Designing a nanobody against a SnoaL-like enzyme from Glycomyces

A tryptophan in a loop is the most distinctive residue of this site on the target, a predicted SnoaL-like aldol condensation-catalyzing enzyme from Glycomyces. The binder is a nanobody, numbered sequentially along its chain. Its structures with the target, and every verdict on whether a swap raises, lowers or preserves binding, are computed rather than measured.

Target sequence: MTTDKKQIIRTALAELFGSGGTDALEPYLKDDFTDRGPGIVASGKDEWLEAVRRIPAADMKIEIRLLLEDGDHVTMLSRRWLPWAGHWIAAADVWRFEGDRIAEHVEVFQPIPEDAAAPVPHSLMP

Starting nanobody: QVQLVESGGGLVQTGDSLRLSCAASGRTFLIPMMGWFRQAPGKERELVAAIRNYKDKTYYADFAKGRFTISRDNAKNMLYLRMSSLKPEDTAVYYCAASTRFTDDYDEKEFAYWGQGTQVTVSS

The predicted pose of the binder on its target:
Amino acid sequence: MTTDKKQIIRTALAELFGSGGTDALEPYLKDDFTDRGPGIVASGKDEWLEAVRRIPAADMKIEIRLLLEDGDHVTMLSRRWLPWAGHWIAAADVWRFEGDRIAEHVEVFQPIPEDAAAPVPHSLMP
Amino acid sequence: QVQLVESGGGLVQTGDSLRLSCAASGRTFLIPMMGWFRQAPGKERELVAAIRNYKDKTYYADFAKGRFTISRDNAKNMLYLRMSSLKPEDTAVYYCAASTRFTDDYDEKEFAYWGQGTQVTVSS
């Protein structure tokens, strides 16, 4: 059976930014899963689960602009509302799978200018 | 890159009050938490108080509870520490610090950005 990696990610994000929960994602994380980004740096699944509980994800917003799968990688471009900053950010995320489990996640982001009400047509960025 | 600049330190008498200020500038959207630390001569730097930049949750070291109040003004990117009932043992350099992560561990290693410090001296 072929793993639907994009669907795993979509389901996980829907729960995380909906209720703040991680039940959908947890069984797909390797025990030695690593996360590297400005918000979370974790080495190991348990460390990551503890870190994510401290983030007010249910009060954030996410708008997925692109979600692509190529081999063992899923790549996302999104914009996110950070309630503590009162600000939108543009984010790129990459998840690397080993088999049907997620081994690694990397995130980078930058602020979206406050005048982002002037959209650029067909832009993957605001 | 975030810059932090403290002000409001000085020489005061036992029992006095003093308000410290910290101006944050730069990429401040990266700052979910801020705090105040202090370092007395010959001692290790220690947490005084911390505050989340979301729902203003606060934490105080035992020596600060009931005497010090941490607060933020998000519109001005300012952090404050109001200190009352000051004692000679409160004499220290006070540092503003900022974390790029939400954490329940208030060890100084969790804070990525630091000001240069402001001296508070409490005389008998």

The target's tryptophan is Trp84. In the starting model, the binder's CDR1 loop lies against it and against the target's Ile89, Phe109 and Pro111. CDR2 meets Pro56, Asp59, Pro83 and Trp84, while CDR3 reaches Arg54, Ile55, Pro56 and Trp84. Each candidate is built from and compared with the reference, the best design so far. All swaps are in the binder.

1. Is swapping phenylalanine 29 to methionine in CDR1 an upgrade over the reference? No, it is predicted to be a sideways move. Met29 keeps the ring's contacts with the target's Phe109 and Pro111, loses Ile89, and adds a backbone hydrogen bond to Trp84. Elsewhere, the binder's Arg27 bonds to the backbone of Phe109, and its Asn53 packs against Trp84. Gains and losses seem to cancel, and the reference stands.

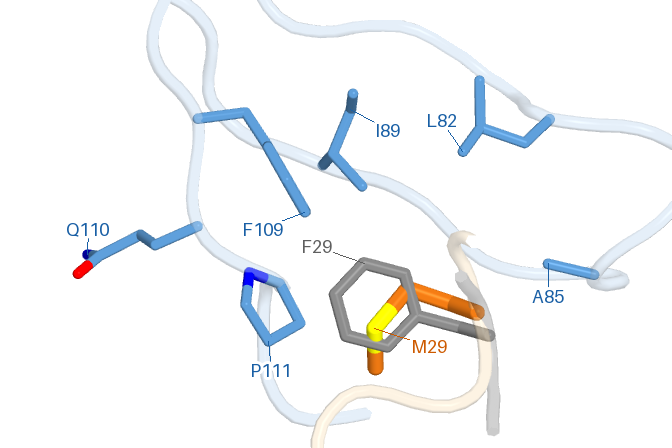
Phenylalanine 29 to methionine near the target's Ile89, Phe109 and Pro111, with the old side chain gray, the new one orange and target residues blue. Here and below, any dashes link polar atoms that lie close in one sampled model; some don't hold up in repeat predictions, and the text doesn't count them.

2. Would swapping arginine 101 to phenylalanine in CDR3 hurt how the binder sticks? Yes, it is predicted to hurt, and the swap is dropped. Arg101 only grazes the target's Pro38, Gly39 and Val41, yet with Phe101 the model cannot place the binder reliably. A rigid ring may fit less easily than a flexible, charged chain, but such faint contacts do not explain the loss.

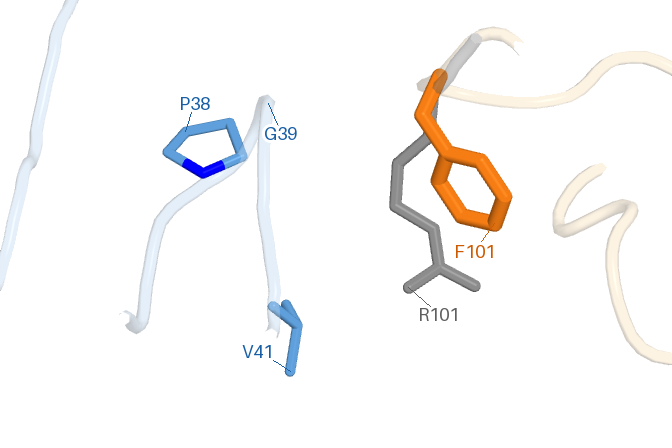
Arginine 101 to phenylalanine, laid onto the earlier pose beside the target's Pro38, Gly39 and Val41.

3. Does binding survive swapping phenylalanine 29 to isoleucine, tyrosine 54 to histidine and lysine 57 to isoleucine together? Yes, and it is predicted to improve, so all three enter the reference. Ile29 keeps the target's Phe109 and Pro111, trades Ile89 for Leu82, Ala85 and His87, and forms a backbone hydrogen bond to Trp84. In CDR2, His54 preserves the tyrosine's packing and its hydrogen bond to the target's Asp59. Neither residue at position 57 makes steady contact. The contacts change most at position 29, but no single swap can take the credit.

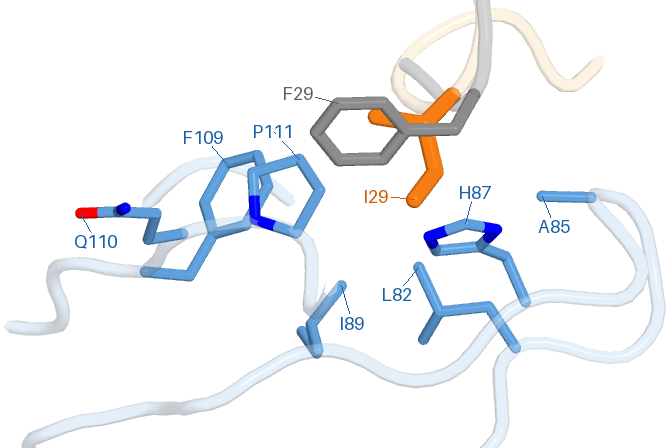
Phenylalanine 29 to isoleucine among the target's Leu82, Ala85, His87, Phe109 and Pro111.

4. Can a candidate swapping isoleucine 29 to proline out-bind the reference? No, it is predicted to fall far short and is discarded. Ile29 nestles among the target's Leu82, Ala85, His87, Phe109 and Pro111, whereas Pro29 yields no trustworthy pose. Proline restricts the backbone and has no amide hydrogen to donate, so it may both distort CDR1 and disrupt the backbone bond to Trp84.

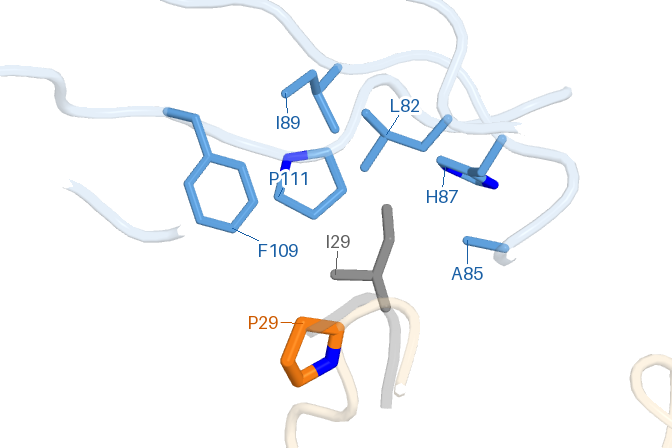
Isoleucine 29 to proline, laid onto the earlier pose near the target's Leu82, His87 and Phe109.

5. What consequence does swapping leucine 30 to tyrosine, proline 32 to tryptophan and phenylalanine 102 to leucine have? Predicted binding becomes much weaker, and none is kept. In the reference, Leu30 rests on the target's Phe109, Pro32 brushes Trp84, and Phe102 lies against Arg54, Ile55, Pro56 and Trp84. The candidate has no dependable placement. Crowding in CDR1 and the loss of a ring in CDR3 are both plausible causes, and cannot be separated here.

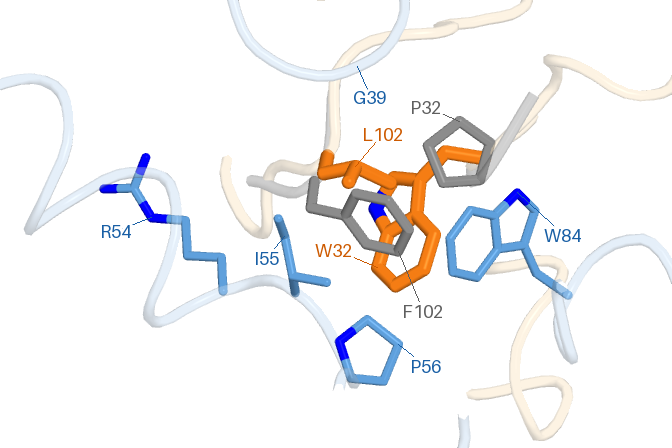
Phenylalanine 102 to leucine and proline 32 to tryptophan near the target's Arg54, Pro56 and Trp84.

6. Is swapping histidine 54 to valine an upgrade? No, it is a large predicted downgrade, so histidine stays. His54 packs against the target's Pro56, Asp59, Pro83 and Trp84 and hydrogen-bonds to Asp59. With Val54, the binder's position becomes uncertain. Valine offers neither a flat ring for the prolines nor a donor for the aspartate, features that histidine and tyrosine share, and either absence could matter.

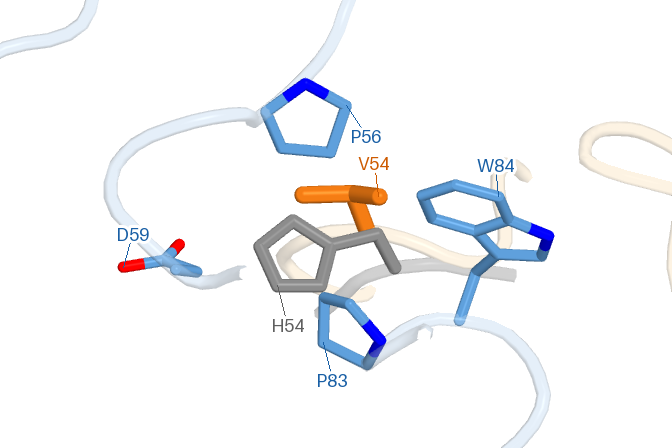
Histidine 54 to valine, laid onto the earlier pose by the target's Pro56, Asp59, Pro83 and Trp84.

7. Would swapping asparagine 53 to phenylalanine in CDR2 hurt binding? No, it should help greatly according to the prediction, and this candidate becomes the reference. Asn53 barely reaches the target's Trp84, whereas Phe53 packs against it. An aromatic ring probably covers the tryptophan's broad surface better than a small polar amide does. Other binder residues adjust: Ile29 trades the target's Ala85 for Ile89, Leu30 gains Pro38, and His54 leaves Trp84.

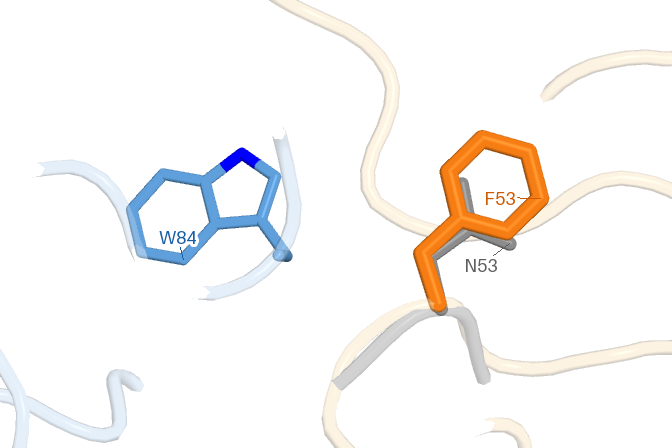
Asparagine 53 to phenylalanine beside the target's Trp84.

8. Does binding survive swapping proline 32 to valine in CDR1? Yes, and it is expected to improve, so valine joins the reference. Pro32 only skims the target's Trp84, while Val32 settles against it. The binder's Asp104 also gains a salt bridge to the target's Arg54. A compact, branched hydrophobic group seems to fill the space beside the tryptophan, though freeing the backbone from proline may contribute too.

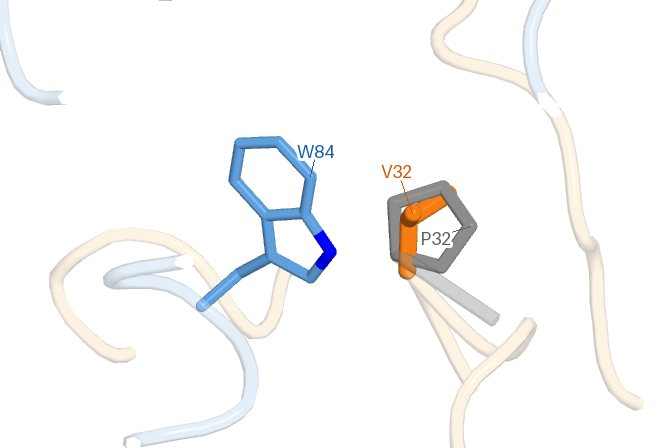
Proline 32 to valine beside the target's Trp84.

9. Can a candidate swapping phenylalanine 102 to serine out-bind the reference? No, it falls far short in the prediction and is set aside. Phe102 spans the target's Arg54, Ile55, Pro56 and Trp84. Ser102 touches only Arg54, with which it also forms a backbone hydrogen bond. That bond apparently cannot repay the loss of so much nonpolar packing.

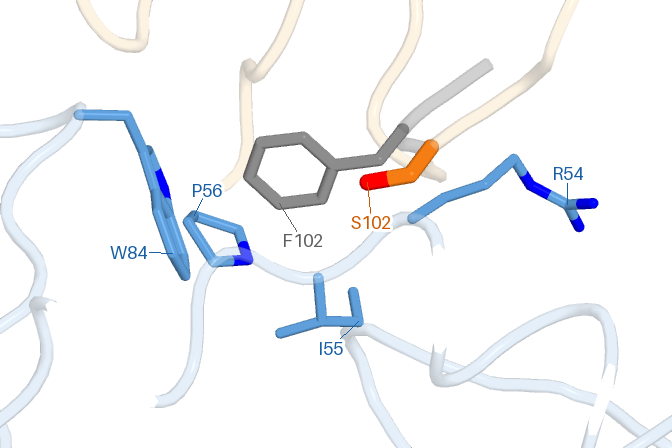
Phenylalanine 102 to serine near the target's Arg54, Ile55, Pro56 and Trp84.

10. What consequence does swapping phenylalanine 53 to tyrosine have? Essentially none; predicted binding is about the same, and phenylalanine stays. Both rings pack against the target's Trp84, and the added hydroxyl finds no hydrogen-bond partner on the target. The shared ring appears to be what counts.

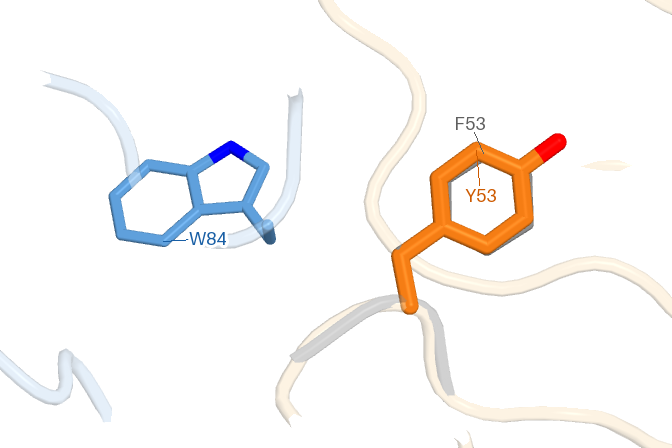
Phenylalanine 53 to tyrosine beside the target's Trp84.

11. Is swapping phenylalanine 102 to alanine an upgrade? No, it is a steep predicted downgrade and is not adopted. Ala102 keeps the target's Arg54 but loses Ile55, Pro56 and Trp84. Since nonpolar alanine fares poorly just as polar serine does, the likely problem is the missing bulk of the ring.

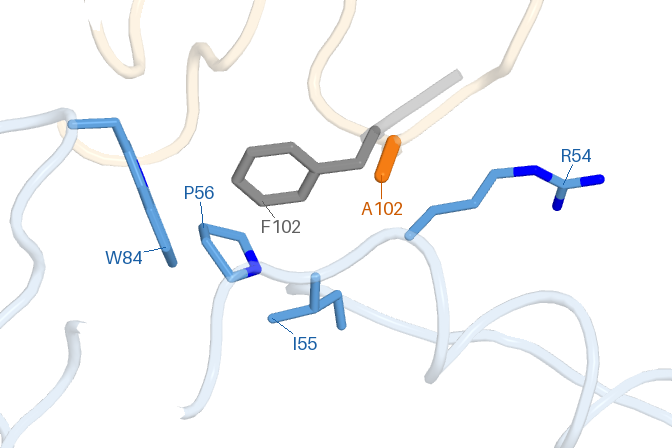
Phenylalanine 102 to alanine near the target's Arg54, Ile55, Pro56 and Trp84.

12. Would swapping threonine 103 to serine in CDR3 hurt binding? No, the model suggests no real effect, and the reference stands. Both side chains merely graze the target's Arg54, so threonine's extra methyl group probably contributes little.

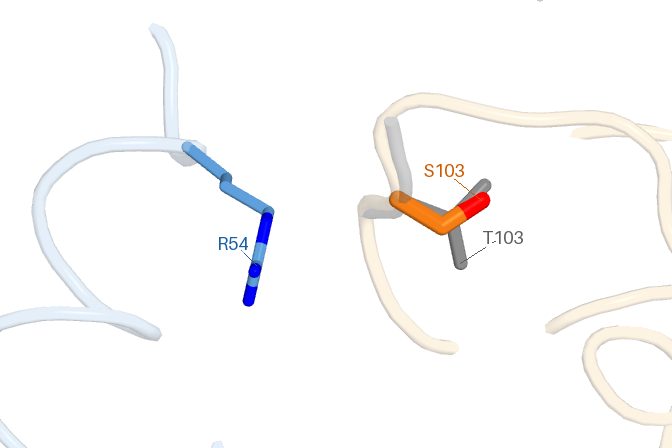
Threonine 103 to serine beside the target's Arg54.

13. Does binding survive swapping threonine 103 to asparagine? Yes, it is predicted to stay intact, though without a gain to displace threonine. Asn103 makes the same glancing contact with the target's Arg54. This position seems peripheral enough to accept different small polar groups.

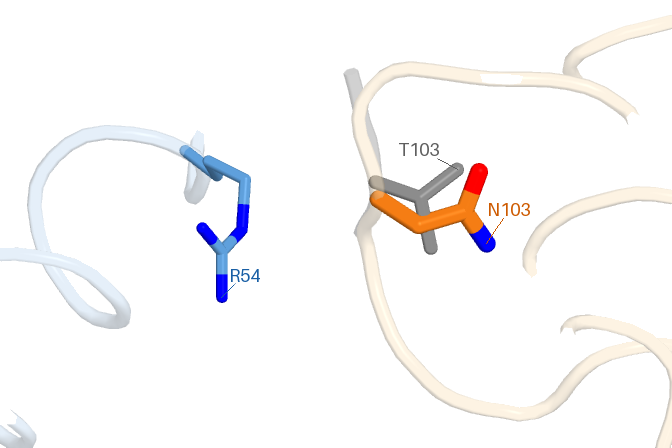
Threonine 103 to asparagine beside the target's Arg54.

14. Can a candidate swapping isoleucine 29 to valine, valine 32 to asparagine and threonine 103 to glutamate out-bind the reference? No, it is predicted to fall short and is dropped. The shorter Val29 loses the target's Leu82 and picks up Pro111, keeping His87, Ile89 and Phe109. Asn32 still meets Trp84, but with a polar amide. Glu103 only brushes Arg54 and forms no salt bridge, although the binder's Phe102 gains a backbone hydrogen bond to that arginine. Poorer hydrophobic packing in CDR1 could be responsible, but the swaps are not tested separately.

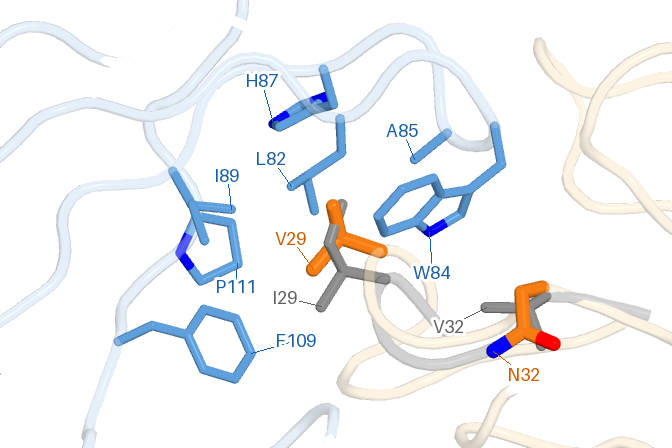
Isoleucine 29 to valine and valine 32 to asparagine near the target's Leu82, Trp84, Ile89 and Phe109.

15. What consequence does swapping phenylalanine 53 to threonine, histidine 54 to tyrosine and arginine 101 to aspartate have? Computed binding becomes far weaker, so the reference holds. Thr53 scarcely reaches the target's Trp84, and Asp101 loses the packing that Arg101 now makes with Val41. Tyr54 keeps histidine's contacts, including the Asp59 hydrogen bond, and adds Trp84, while the binder's Ile29 regains Ala85. Losing the ring at 53 is a reasonable suspect given candidate 7, but the blame may be shared.

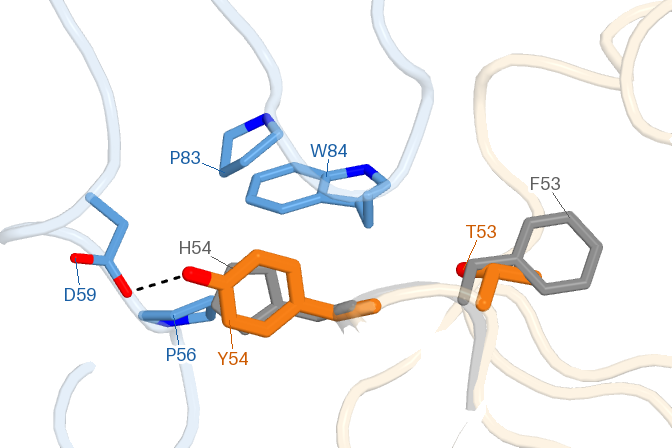
Histidine 54 to tyrosine and phenylalanine 53 to threonine near the target's Pro56, Asp59, Pro83 and Trp84.

16. Is swapping histidine 54 to isoleucine an upgrade? No, it is a large predicted downgrade, and histidine remains. Ile54 still packs against the target's Pro56, Asp59 and Pro83 and even adds Trp84, but the hydrogen bond to Asp59 is gone. Together with the valine result, this suggests that hydrophobic contact alone is not enough next to that carboxylate.

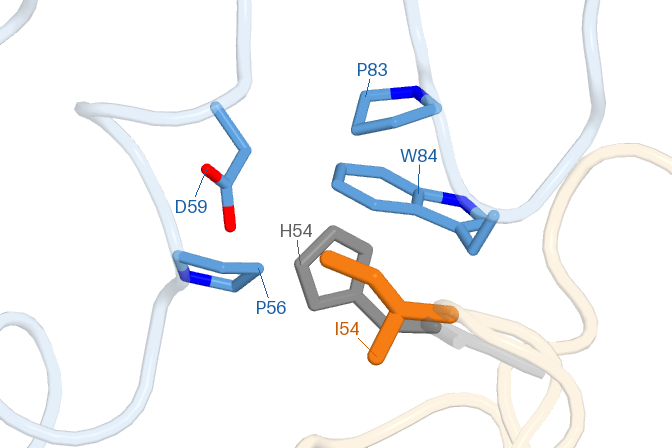
Histidine 54 to isoleucine by the target's Pro56, Asp59, Pro83 and Trp84.

The best design overall is candidate 8, which carries Ile29, Val32, Phe53, His54 and Ile57. It is predicted to bind far better than the starting nanobody, and its interface is modelled with confidence.

Final nanobody: QVQLVESGGGLVQTGDSLRLSCAASGRTILIVMMGWFRQAPGKERELVAAIRFHKDITYYADFAKGRFTISRDNAKNMLYLRMSSLKPEDTAVYYCAASTRFTDDYDEKEFAYWGQGTQVTVSS

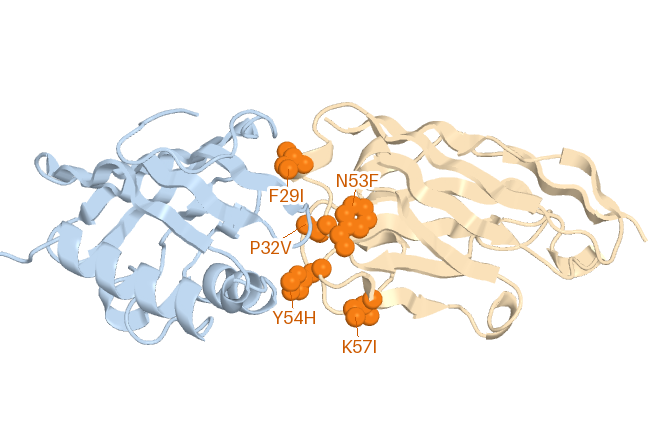
The whole final complex, with the target pale blue, the binder pale orange and side chains that differ from the start as orange spheres.

What does this target want from a binder? The predictions favor surrounding its Trp84 with hydrophobic side chains: a compact valine at binder position 32, phenylalanine or tyrosine at 53, and phenylalanine at 102, which also covers the target's Arg54, Ile55 and Pro56. At binder position 54, they favor a ring that can hydrogen-bond to the target's Asp59, such as histidine. At 29, they favor a sizeable hydrophobic residue, here isoleucine, against the target's Leu82, His87, Ile89 and Phe109.

Further contacts in the final model are not isolated by any swap. The binder's Asp104 forms salt bridges with the target's Arg53 and Arg54, and its Leu30 rests on Phe109. Its Arg27 and framework Asn74 hydrogen-bond to the backbones of the target's Phe109 and Ala85, respectively.

Binder position 103 appears to take threonine, serine or asparagine about equally well. The predictions argue against proline at 29, valine or isoleucine at 54, phenylalanine in place of the arginine at 101, and small side chains at 102.